# Editing a minibinder against 7,8-dihydroneopterin aldolase

The target is 7,8-dihydroneopterin aldolase from Lentisphaerota.

Target sequence: MTDLATTSQPLEWDSITLAGLRCSAHIGCKPEERRLPQALLLTITIYLDTRPAANSDDLAQTVNYSHLSKAVIELVSQSQCQLIETLAAQVAEKCLTDYPPCQAVRVQINKPAGLPNAEGAILSIFRQRTTGKS

Starting binder: SRAREIIRRFRRAAEEALENGSDSEISEQLREALERLRRRGGPLSEIQLFRLEVIVDYLEREARQ

Folding the sequences together gives this model.
């Protein structure tokens, strides 16, 4: 048996999803929207290779989603953003910066209040780690 | 019920904020919300309760300062 067969790379990432995190923020383009907190629902999908963690049973080889969820809720609650695009970018950056196993992340923000003729706005962004660059 | 408790807390906190002279933007939003609750009479959805709860928690926290 040879160990050379271990050079194969996965064609797609595994993922961990934190679904429907209940957050609040003072957010919105209009001043009156920012006077009171707005309810937000965040869904965060972390893309990674889970095989190192599965092989070692070591939390350091994966994303600690309990810690991540608490950190995101706090980040959002302290935000002074006008746009959900800005907030989503900040959340994505935190995932990539503070969680080394994370190779890419999708952040979805559901803002249920807003327009009288709609149920709200849903934003989805995708960010990934830049290979070979700083 | 949980829904009735959230609505009761909201009514109390909003009326107190209105009496304490919240700014005109907050006061207008609170008055509109109170009026909609009075007229509605029916059950609120899960999302509507979540939105109210966020505001109630905020108003109660502000009142303690």
């Amino acid at each position: 048996m040879t160990d050379l067969a271990t050079t194969s790379q996965p064609l797609e990432w595994d993922s961990i999803t934190l679904a429907g995190l209940r957050c609040s923020a003072h957010i919105g383009c209009k001043p009156e929207e920012r006077r009171l907190p707005q309810a937000l629902l965040l869904t965060i999908t972390i893309y990674l290779d889970t095989r190192p963690a599965a092989n070692s049973d070591d939390l350091a080889q994966t994303v600690n989603y309990s810690h991540l969820s608490k950190a995101v809720i706090e980040l959002v609650s302290q935000s002074q953003c006008q746009l959900i695009e800005t907030l989503a970018a900040q959340v994505a950056e935190k995932c990539l910066t503070d969680y080394p196993p994370c190779q890419a992340v999708r952040v979805q923000i559901n803002k249920p209040a807003g327009l009288p003729n709609a149920e709200g706005a849903i934003l989805s962004i995708f960010r990934q780690r830049t290979t070979g660059k700083s | 019920s949980r829904a009735r408790e959230i609505i009761r807390r909201f009514r109390r906190a909003a009326e107190e904020a209105l009496e304490n002279g919240s700014d005109s933007e907050i006061s207008e939003q609170l008055r509109e919300a109170l009026e909609r609750l009075r007229r509605r009479g029916g059950p609120l959805s899960e999302i509507q309760l979540f939105r109210l709860e966020v505001i109630v928690d905020y108003l109660e926290r502000e009142a303690r300062q």

All structures and binding effects here come from computation, not from measurement.

## Along the binder's first and third helices

Problem, round 1: The starting binder is our reference, the design to beat. The edits are Arg4 to Lys in helix 1 and Gln48 to His in helix 3; neither original residue steadily touches the target. Say whether the pair raises predicted binding.

Solution: It does, and both edits enter the reference. The binder shifts, with His48 resting against target Pro112 and hydrogen-bonding to the backbone of target Glu119. These contacts may help, but neither edit can take the credit alone.

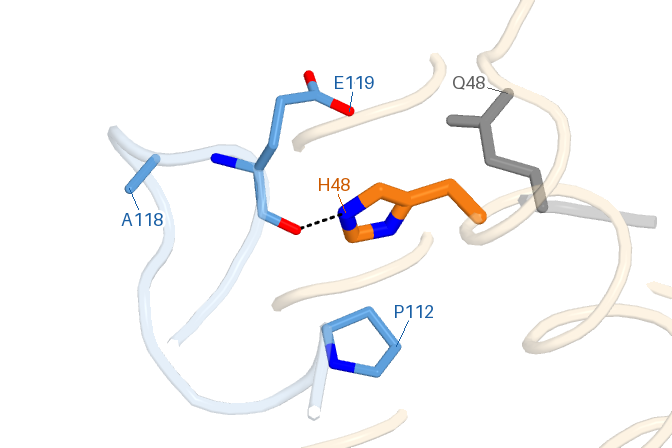
Gln48 to His, with the old side chain gray, the new one orange, and target Pro112, Ala118 and Glu119 blue. The close-ups each come from a single predicted structure, whose polar contacts are dashed; the discussion ignores those that don't recur across predictions.

Problem, round 2: In helix 3, Glu46 forms a salt bridge with target Arg22, while Ile47 lies against target Leu41, Asn110 and Pro112. Is a variant with Glu46 to Asp and Ile47 to Leu predicted to bind worse than the reference?

Solution: Yes, far worse. Asp46 hardly reaches Arg22, and Leu47 loses Asn110. The shorter acid, the altered branching or both could be responsible.

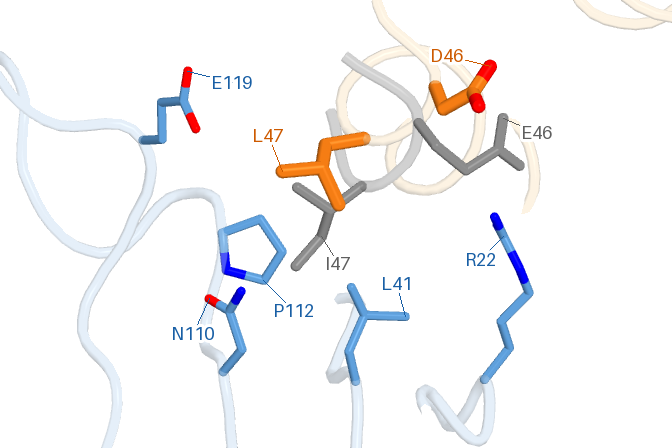
Glu46 to Asp and Ile47 to Leu, with target Arg22, Leu41, Asn110 and Pro112.

Problem, round 3: Glu16, in helix 1, has no lasting target contact. Explain whether the Glu16 to Arg variant gains or loses predicted affinity.

Solution: It loses predicted affinity. Arg16 finds no partner either, but the binder moves and its Gln29 trades a hydrogen bond with target Gln38 for one with the backbone of target Glu32. Any effect of the charge reversal appears indirect.

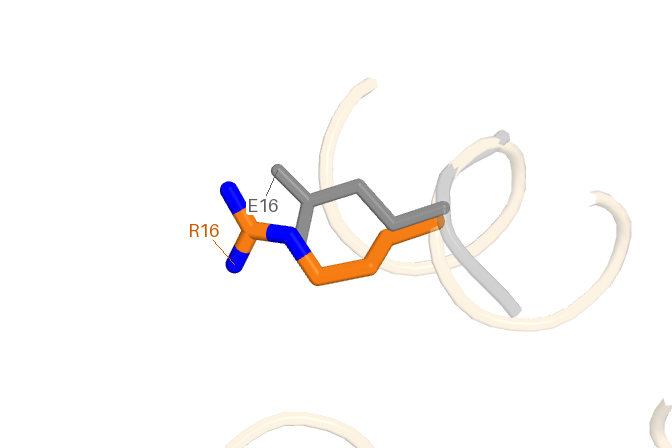
Glu16 to Arg, with the old binder overlaid on the new pose and no target residue near enough to draw.

Problem, round 4: Leu44 sits in the loop before helix 3, without a steady target contact. Would Leu44 to Met strengthen the modelled grip?

Solution: Yes, it strengthens modelled binding, and Met44 joins Lys4 and His48 in the reference. Met44 makes no steady contact itself, but the binder resettles with helix 1 engaged: Lys4 hydrogen-bonds to the backbone of target Ala118, while Arg11 and Ala14 meet target Leu36. Binder Asp23 gives up its salt bridge to target Arg35. The new seating may explain the gain, though how methionine encourages it is unclear.

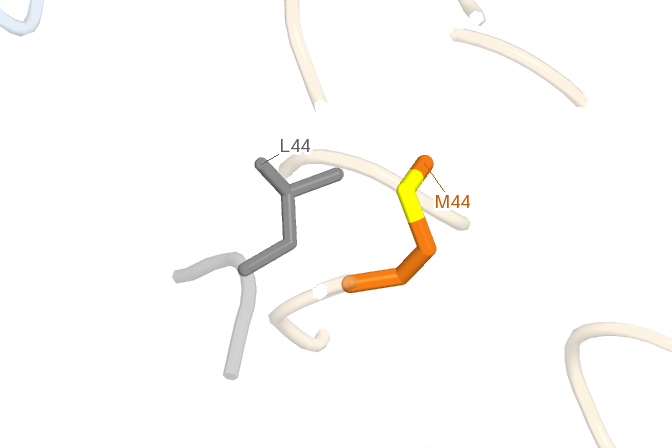
Leu44 to Met, with no target residue close enough to show.

Problem, round 5: Arg51, in helix 3, lies against target Ala39, Pro112 and Ala113. Compare the Arg51 to Gln variant with the reference: which is predicted to bind more tightly?

Solution: The reference, by a wide margin. Gln51 hydrogen-bonds to the backbone of target Pro37 and Ala39 but leaves Pro112 and Ala113, and helix 1 loses contacts. The new bonds apparently cannot replace arginine's long reach to that target loop.

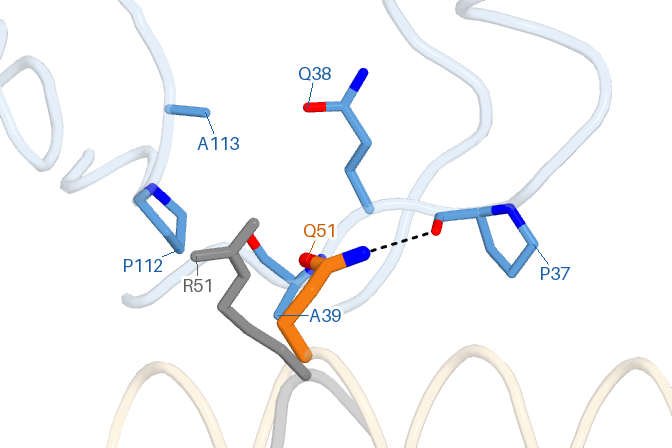
Arg51 to Gln, with target Pro37, Gln38, Ala39, Pro112 and Ala113.

Problem, round 6: Binder Ile47 now nestles against target Leu41 and Pro112. Assess whether Ile47 to Thr damages predicted binding.

Solution: It does; predicted binding suffers badly. Thr47 keeps Pro112 but loses Leu41, and the pose changes at the expense of helix 1. Threonine is probably too small and polar for this hydrophobic patch.

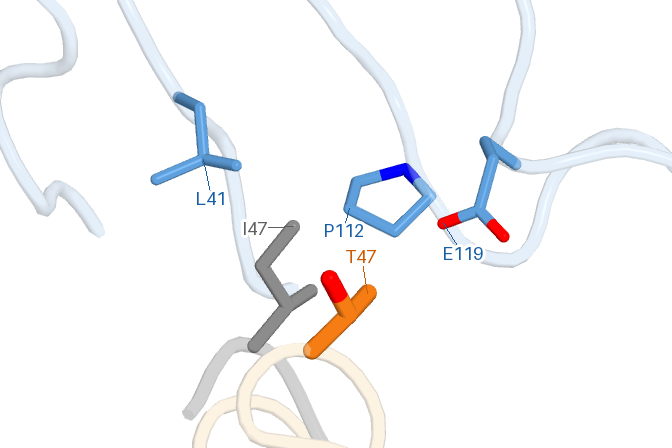
Ile47 to Thr, with target Leu41, Pro112 and Glu119.

## Around the target's Ala118 loop and Glu32 to Pro37 stretch

Problem, round 7: Binder Lys4 hydrogen-bonds to the backbone of target Pro116 and Ala118. Say whether Lys4 to Arg raises predicted binding.

Solution: It doesn't; predicted binding is flat, and Lys4 stays. Arg4 makes the same bonds, suggesting that either long, basic side chain can serve as the donor.

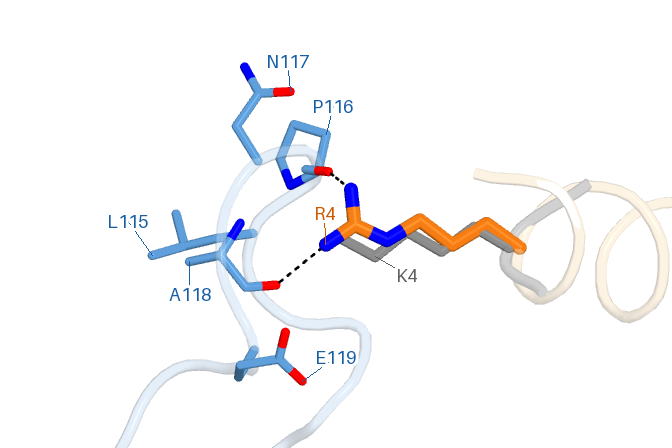
Lys4 to Arg, beside target residues Leu115 through Glu119.

Problem, round 8: Gln29, in helix 2, has no steady target partner in the current reference. Is the Gln29 to Arg variant predicted to be worse at binding?

Solution: No, they're comparable, and Gln29 is kept. Arg29 also lacks a partner, which may explain the tolerance. Binder Leu18 picks up target Leu36, without evident benefit.

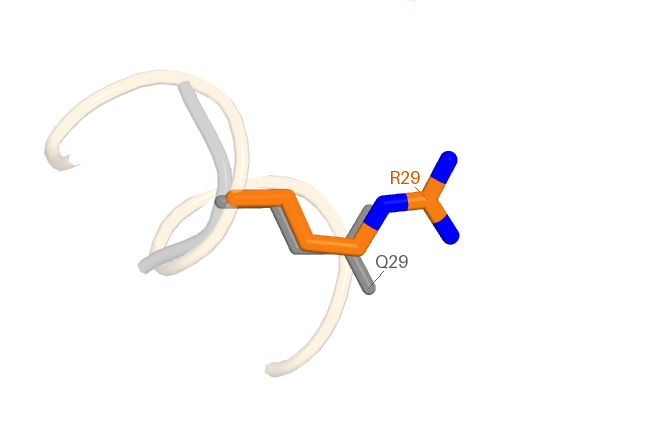
Gln29 to Arg, with no target residue within drawing range.

Problem, round 9: Glu19, in helix 1, forms a salt bridge with target Arg35. Explain whether the Glu19 to Asp variant gains or loses computed affinity.

Solution: It loses a great deal. Asp19 makes no steady contact, and the binder shifts so that its Asp23 pairs with Arg35 while other helix 1 contacts disappear. Aspartate keeps the charge but is one methylene shorter, so reach is the likely issue.

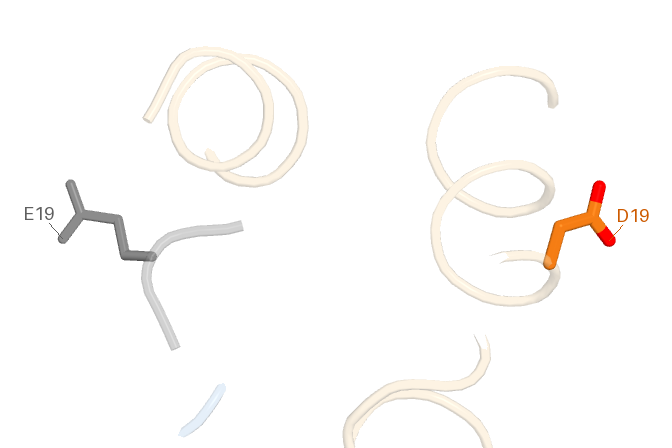
Glu19 to Asp, with the old binder laid over the new pose and no target residue close enough to draw.

Problem, round 10: Glu15 in helix 1 touches target Arg35 and Leu36; Tyr58 in helix 3 touches target His26, Leu36 and Pro37. Would Glu15 to Asp with Tyr58 to Phe strengthen the modelled grip?

Solution: No, the pair weakens it. Asp15 loses its contacts, and Phe58 exchanges His26 for Arg35 as the binder moves. Either the shorter acid or the missing hydroxyl could matter; this round cannot separate them.

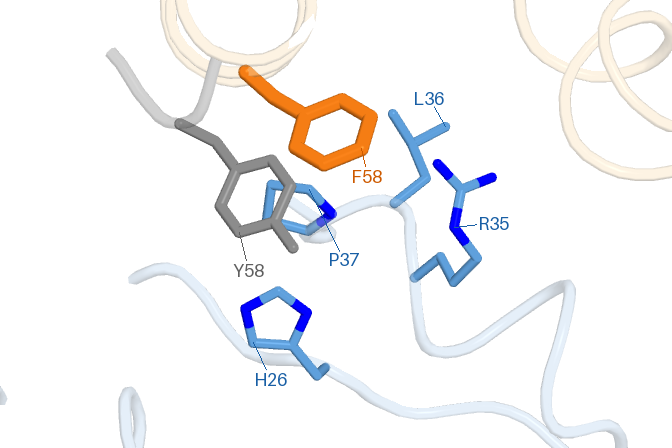
Tyr58 to Phe, with target His26, Arg35, Leu36 and Pro37.

Problem, round 11: Arg11, in helix 1, hydrogen-bonds to the backbone of target Glu32 and leans on target Leu36. Compare the Arg11 to Glu variant with the reference: which is expected to bind more tightly?

Solution: The reference, by far. Glu11 holds no steady contact, and neighboring binder residues leave Leu36 as the pose shifts. A plausible cause is repulsion between the new acid and target Glu32 and Glu33.

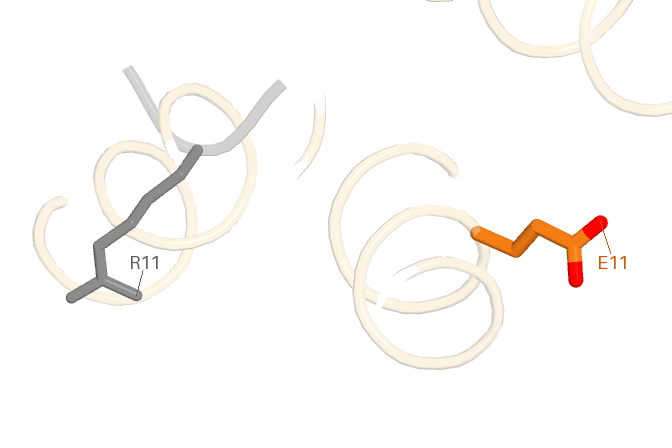
Arg11 to Glu, with the old binder superimposed on the new pose and no target residue near enough to show.

Problem, round 12: Arg11 to Gly removes the binder side chain that meets target Glu32 and Leu36. Assess whether this damages predicted binding.

Solution: It doesn't; predicted binding is stable, though the reference keeps Arg11. Gly11 only grazes Leu36, yet the pose holds. Arginine's contacts therefore seem dispensable, which supports charge as the trouble with glutamate.

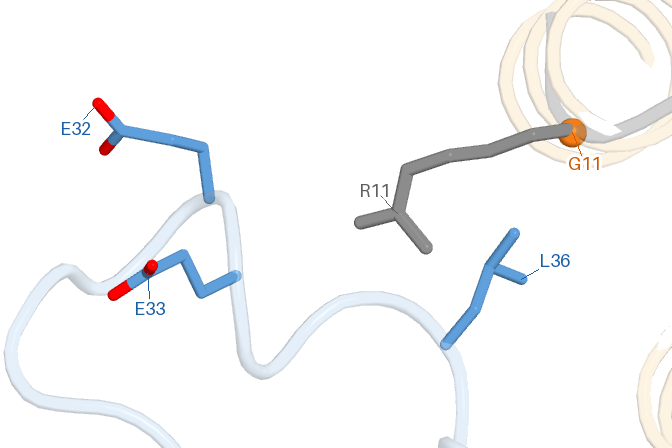
Arg11 to Gly, with target Glu32, Glu33 and Leu36.

## The target's strands and the neighboring Leu36 loop

Problem, round 13: Binder Arg11 meets target Glu32 and Leu36, while Val54 in helix 3 sits among target Ser24, Pro37, Gln38 and Ala39. Say whether Arg11 to Met with Val54 to Ser raises predicted binding.

Solution: It doesn't; it lowers it. Met11 retains Leu36, but Ser54 touches only Pro37, and binder Phe50 loses target Leu41. Since position 11 tolerates glycine, poorer packing by the small, polar serine is a reasonable suspect, though neither edit is isolated.

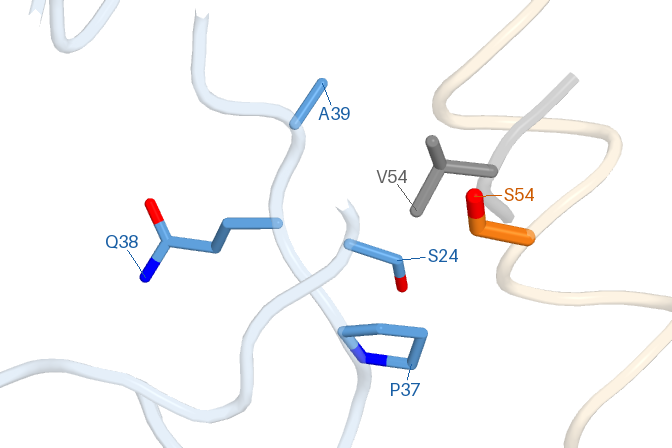
Val54 to Ser, with target Ser24, Pro37, Gln38 and Ala39.

Problem, round 14: Binder Arg11 contacts target Glu32 and Leu36, and binder Arg51 spans target Ala39, Pro112 and Ala113. Is a variant with Arg11 to Glu and Arg51 to Leu predicted to bind worse than the reference?

Solution: Yes, much worse. Glu11 has no steady partner, and Leu51 misses Ala113. Arg11 to Glu is already very costly alone, so leucine's own effect remains unknown.

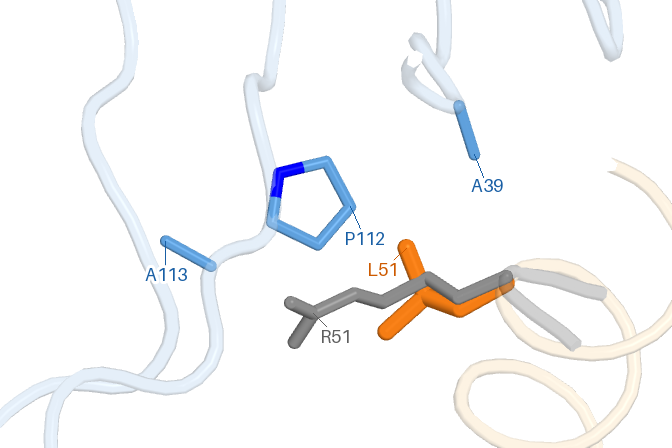
Arg51 to Leu, with target Ala39, Pro112 and Ala113.

Problem, round 15: Binder Glu19 pairs with target Arg35, and binder Ile47 rests on target Leu41 and Pro112. Explain whether a variant with Glu19 to Asp and Ile47 to Thr gains or loses predicted affinity.

Solution: It loses predicted affinity heavily. Asp19 forms no salt bridge, Thr47 misses Leu41, and the binder shifts. Each edit is harmful separately, and neither appears to compensate for the other.

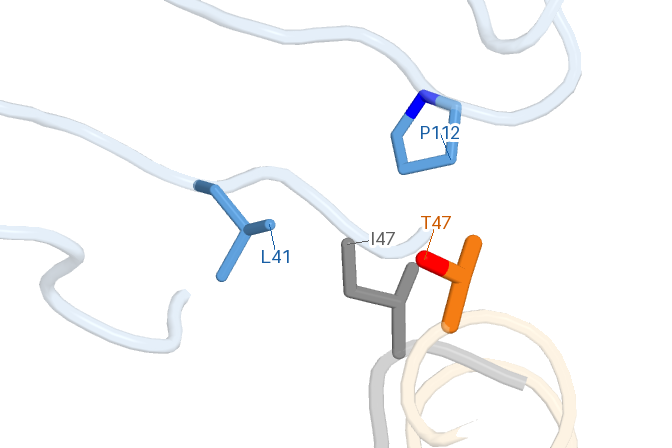
Ile47 to Thr, with target Leu41 and Pro112.

Problem, round 16: Glu46, early in helix 3, makes a salt bridge to target Arg22. Would Glu46 to Pro strengthen the modelled grip?

Solution: No, it greatly weakens it. Pro46 merely brushes Arg22, and helix 1 loses contacts. Both this variant and the one carrying Asp46 lack the bridge, suggesting a need for charge and reach together. Proline may also alter the local backbone.

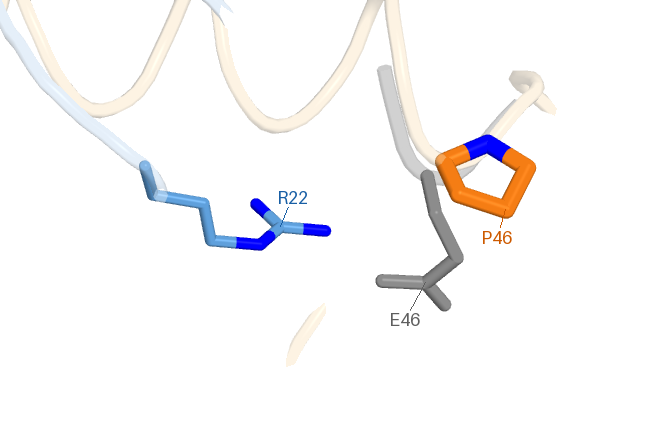
Glu46 to Pro, with target Arg22.

Problem, round 17: Return to binder Arg11, beside target Glu32 and Leu36. Compare the Arg11 to Phe variant with the reference: which is predicted to bind more tightly?

Solution: The reference is. Phe11 touches Leu36 without bonding to Glu32; elsewhere, binder Lys4 loses target Ala118 and binder Val54 loses target Gln38. Glycine lacks the Glu32 bond too and is tolerated, so an awkward fit of the rigid ring is the likelier explanation.

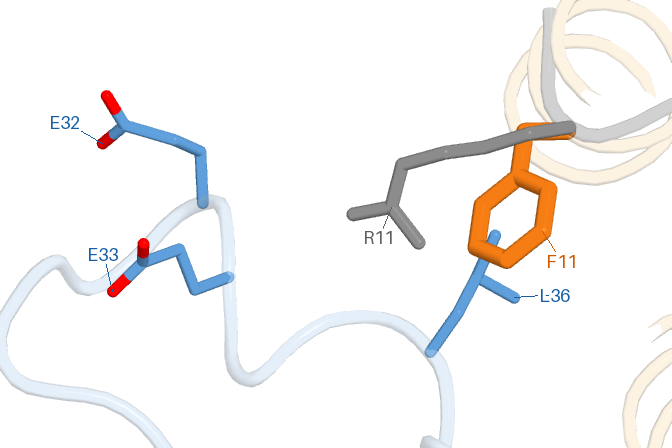
Arg11 to Phe, with target Glu32, Glu33 and Leu36.

Problem, round 18: Phe50, in helix 3, covers target Arg22, Cys23, Ala39 and Leu41. Assess whether Phe50 to Glu damages predicted binding.

Solution: It does; predicted binding suffers severely. The binder cannot be placed reliably, so its new contacts are unknown. Putting a charge where an aromatic ring covers a largely nonpolar surface is probably costly, even with Arg22 nearby.

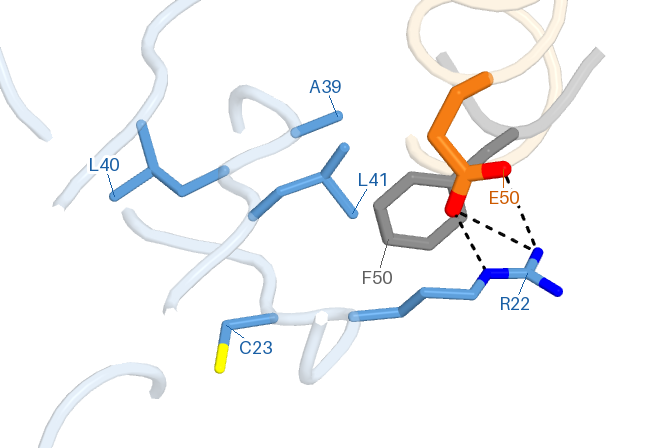
Phe50 to Glu, with target Arg22, Cys23, Ala39, Leu40 and Leu41.

Problem, round 19: Binder Glu15 touches target Arg35 and Leu36, while Pro43, in the loop before helix 3, has no steady contact. Say whether Glu15 to Asp with Pro43 to Leu raises predicted binding.

Solution: It doesn't; predicted binding is flat, and neither edit is kept. Asp15 still touches Leu36, and Leu43 finds no partner. This points toward Tyr58 to Phe as the liability in round 10, unless Leu43 is masking a cost of Asp15.

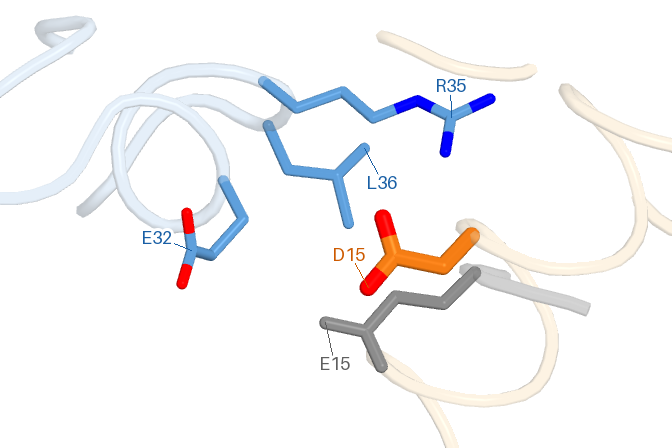
Glu15 to Asp, with target Glu32, Arg35 and Leu36.

## The whole interface

The best design comes from round 4 and carries Arg4 to Lys, Leu44 to Met and Gln48 to His. It is predicted to bind far better than the start, with a confidently modelled interface.

Final binder: SRAKEIIRRFRRAAEEALENGSDSEISEQLREALERLRRRGGPMSEIHLFRLEVIVDYLEREARQ

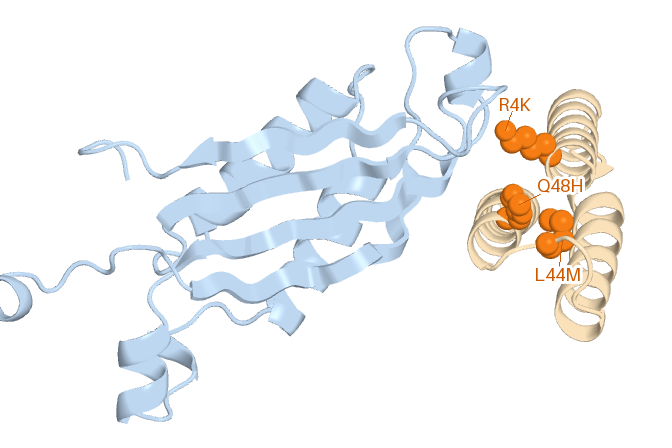
The final complex, with the target pale blue, the binder pale orange and side chains that differ from the start as orange spheres.

The predictions favor a binder whose helix 3 lays nonpolar side chains across the target's strands and adjoining loops: Ile47 on target Leu41 and Pro112, aromatic Phe50 over target Ala39 and Leu41, and probably Val54 and Tyr58 around target Pro37. Long, charged side chains flank this patch. Binder Glu46 and Glu19 pair with target Arg22 and Arg35 respectively, and binder Arg51 reaches target Pro112 and Ala113.

They also favor Met44 in the binder's loop, which accompanies the seating of helix 1 against target Leu36 and the Ala118 loop. His48 is retained, though its own contribution is unresolved. Binder position 4 accepts lysine or arginine, position 11 arginine or glycine, and position 29 glutamine or arginine.

On the binder, the predictions argue against shortening Glu19, giving up the salt bridge at 46, putting polar residues at 47, 50 or probably 54, and using glutamine at 51. They also disfavor glutamate or phenylalanine at 11, and arginine at 16, even though that position makes no steady contact with the target.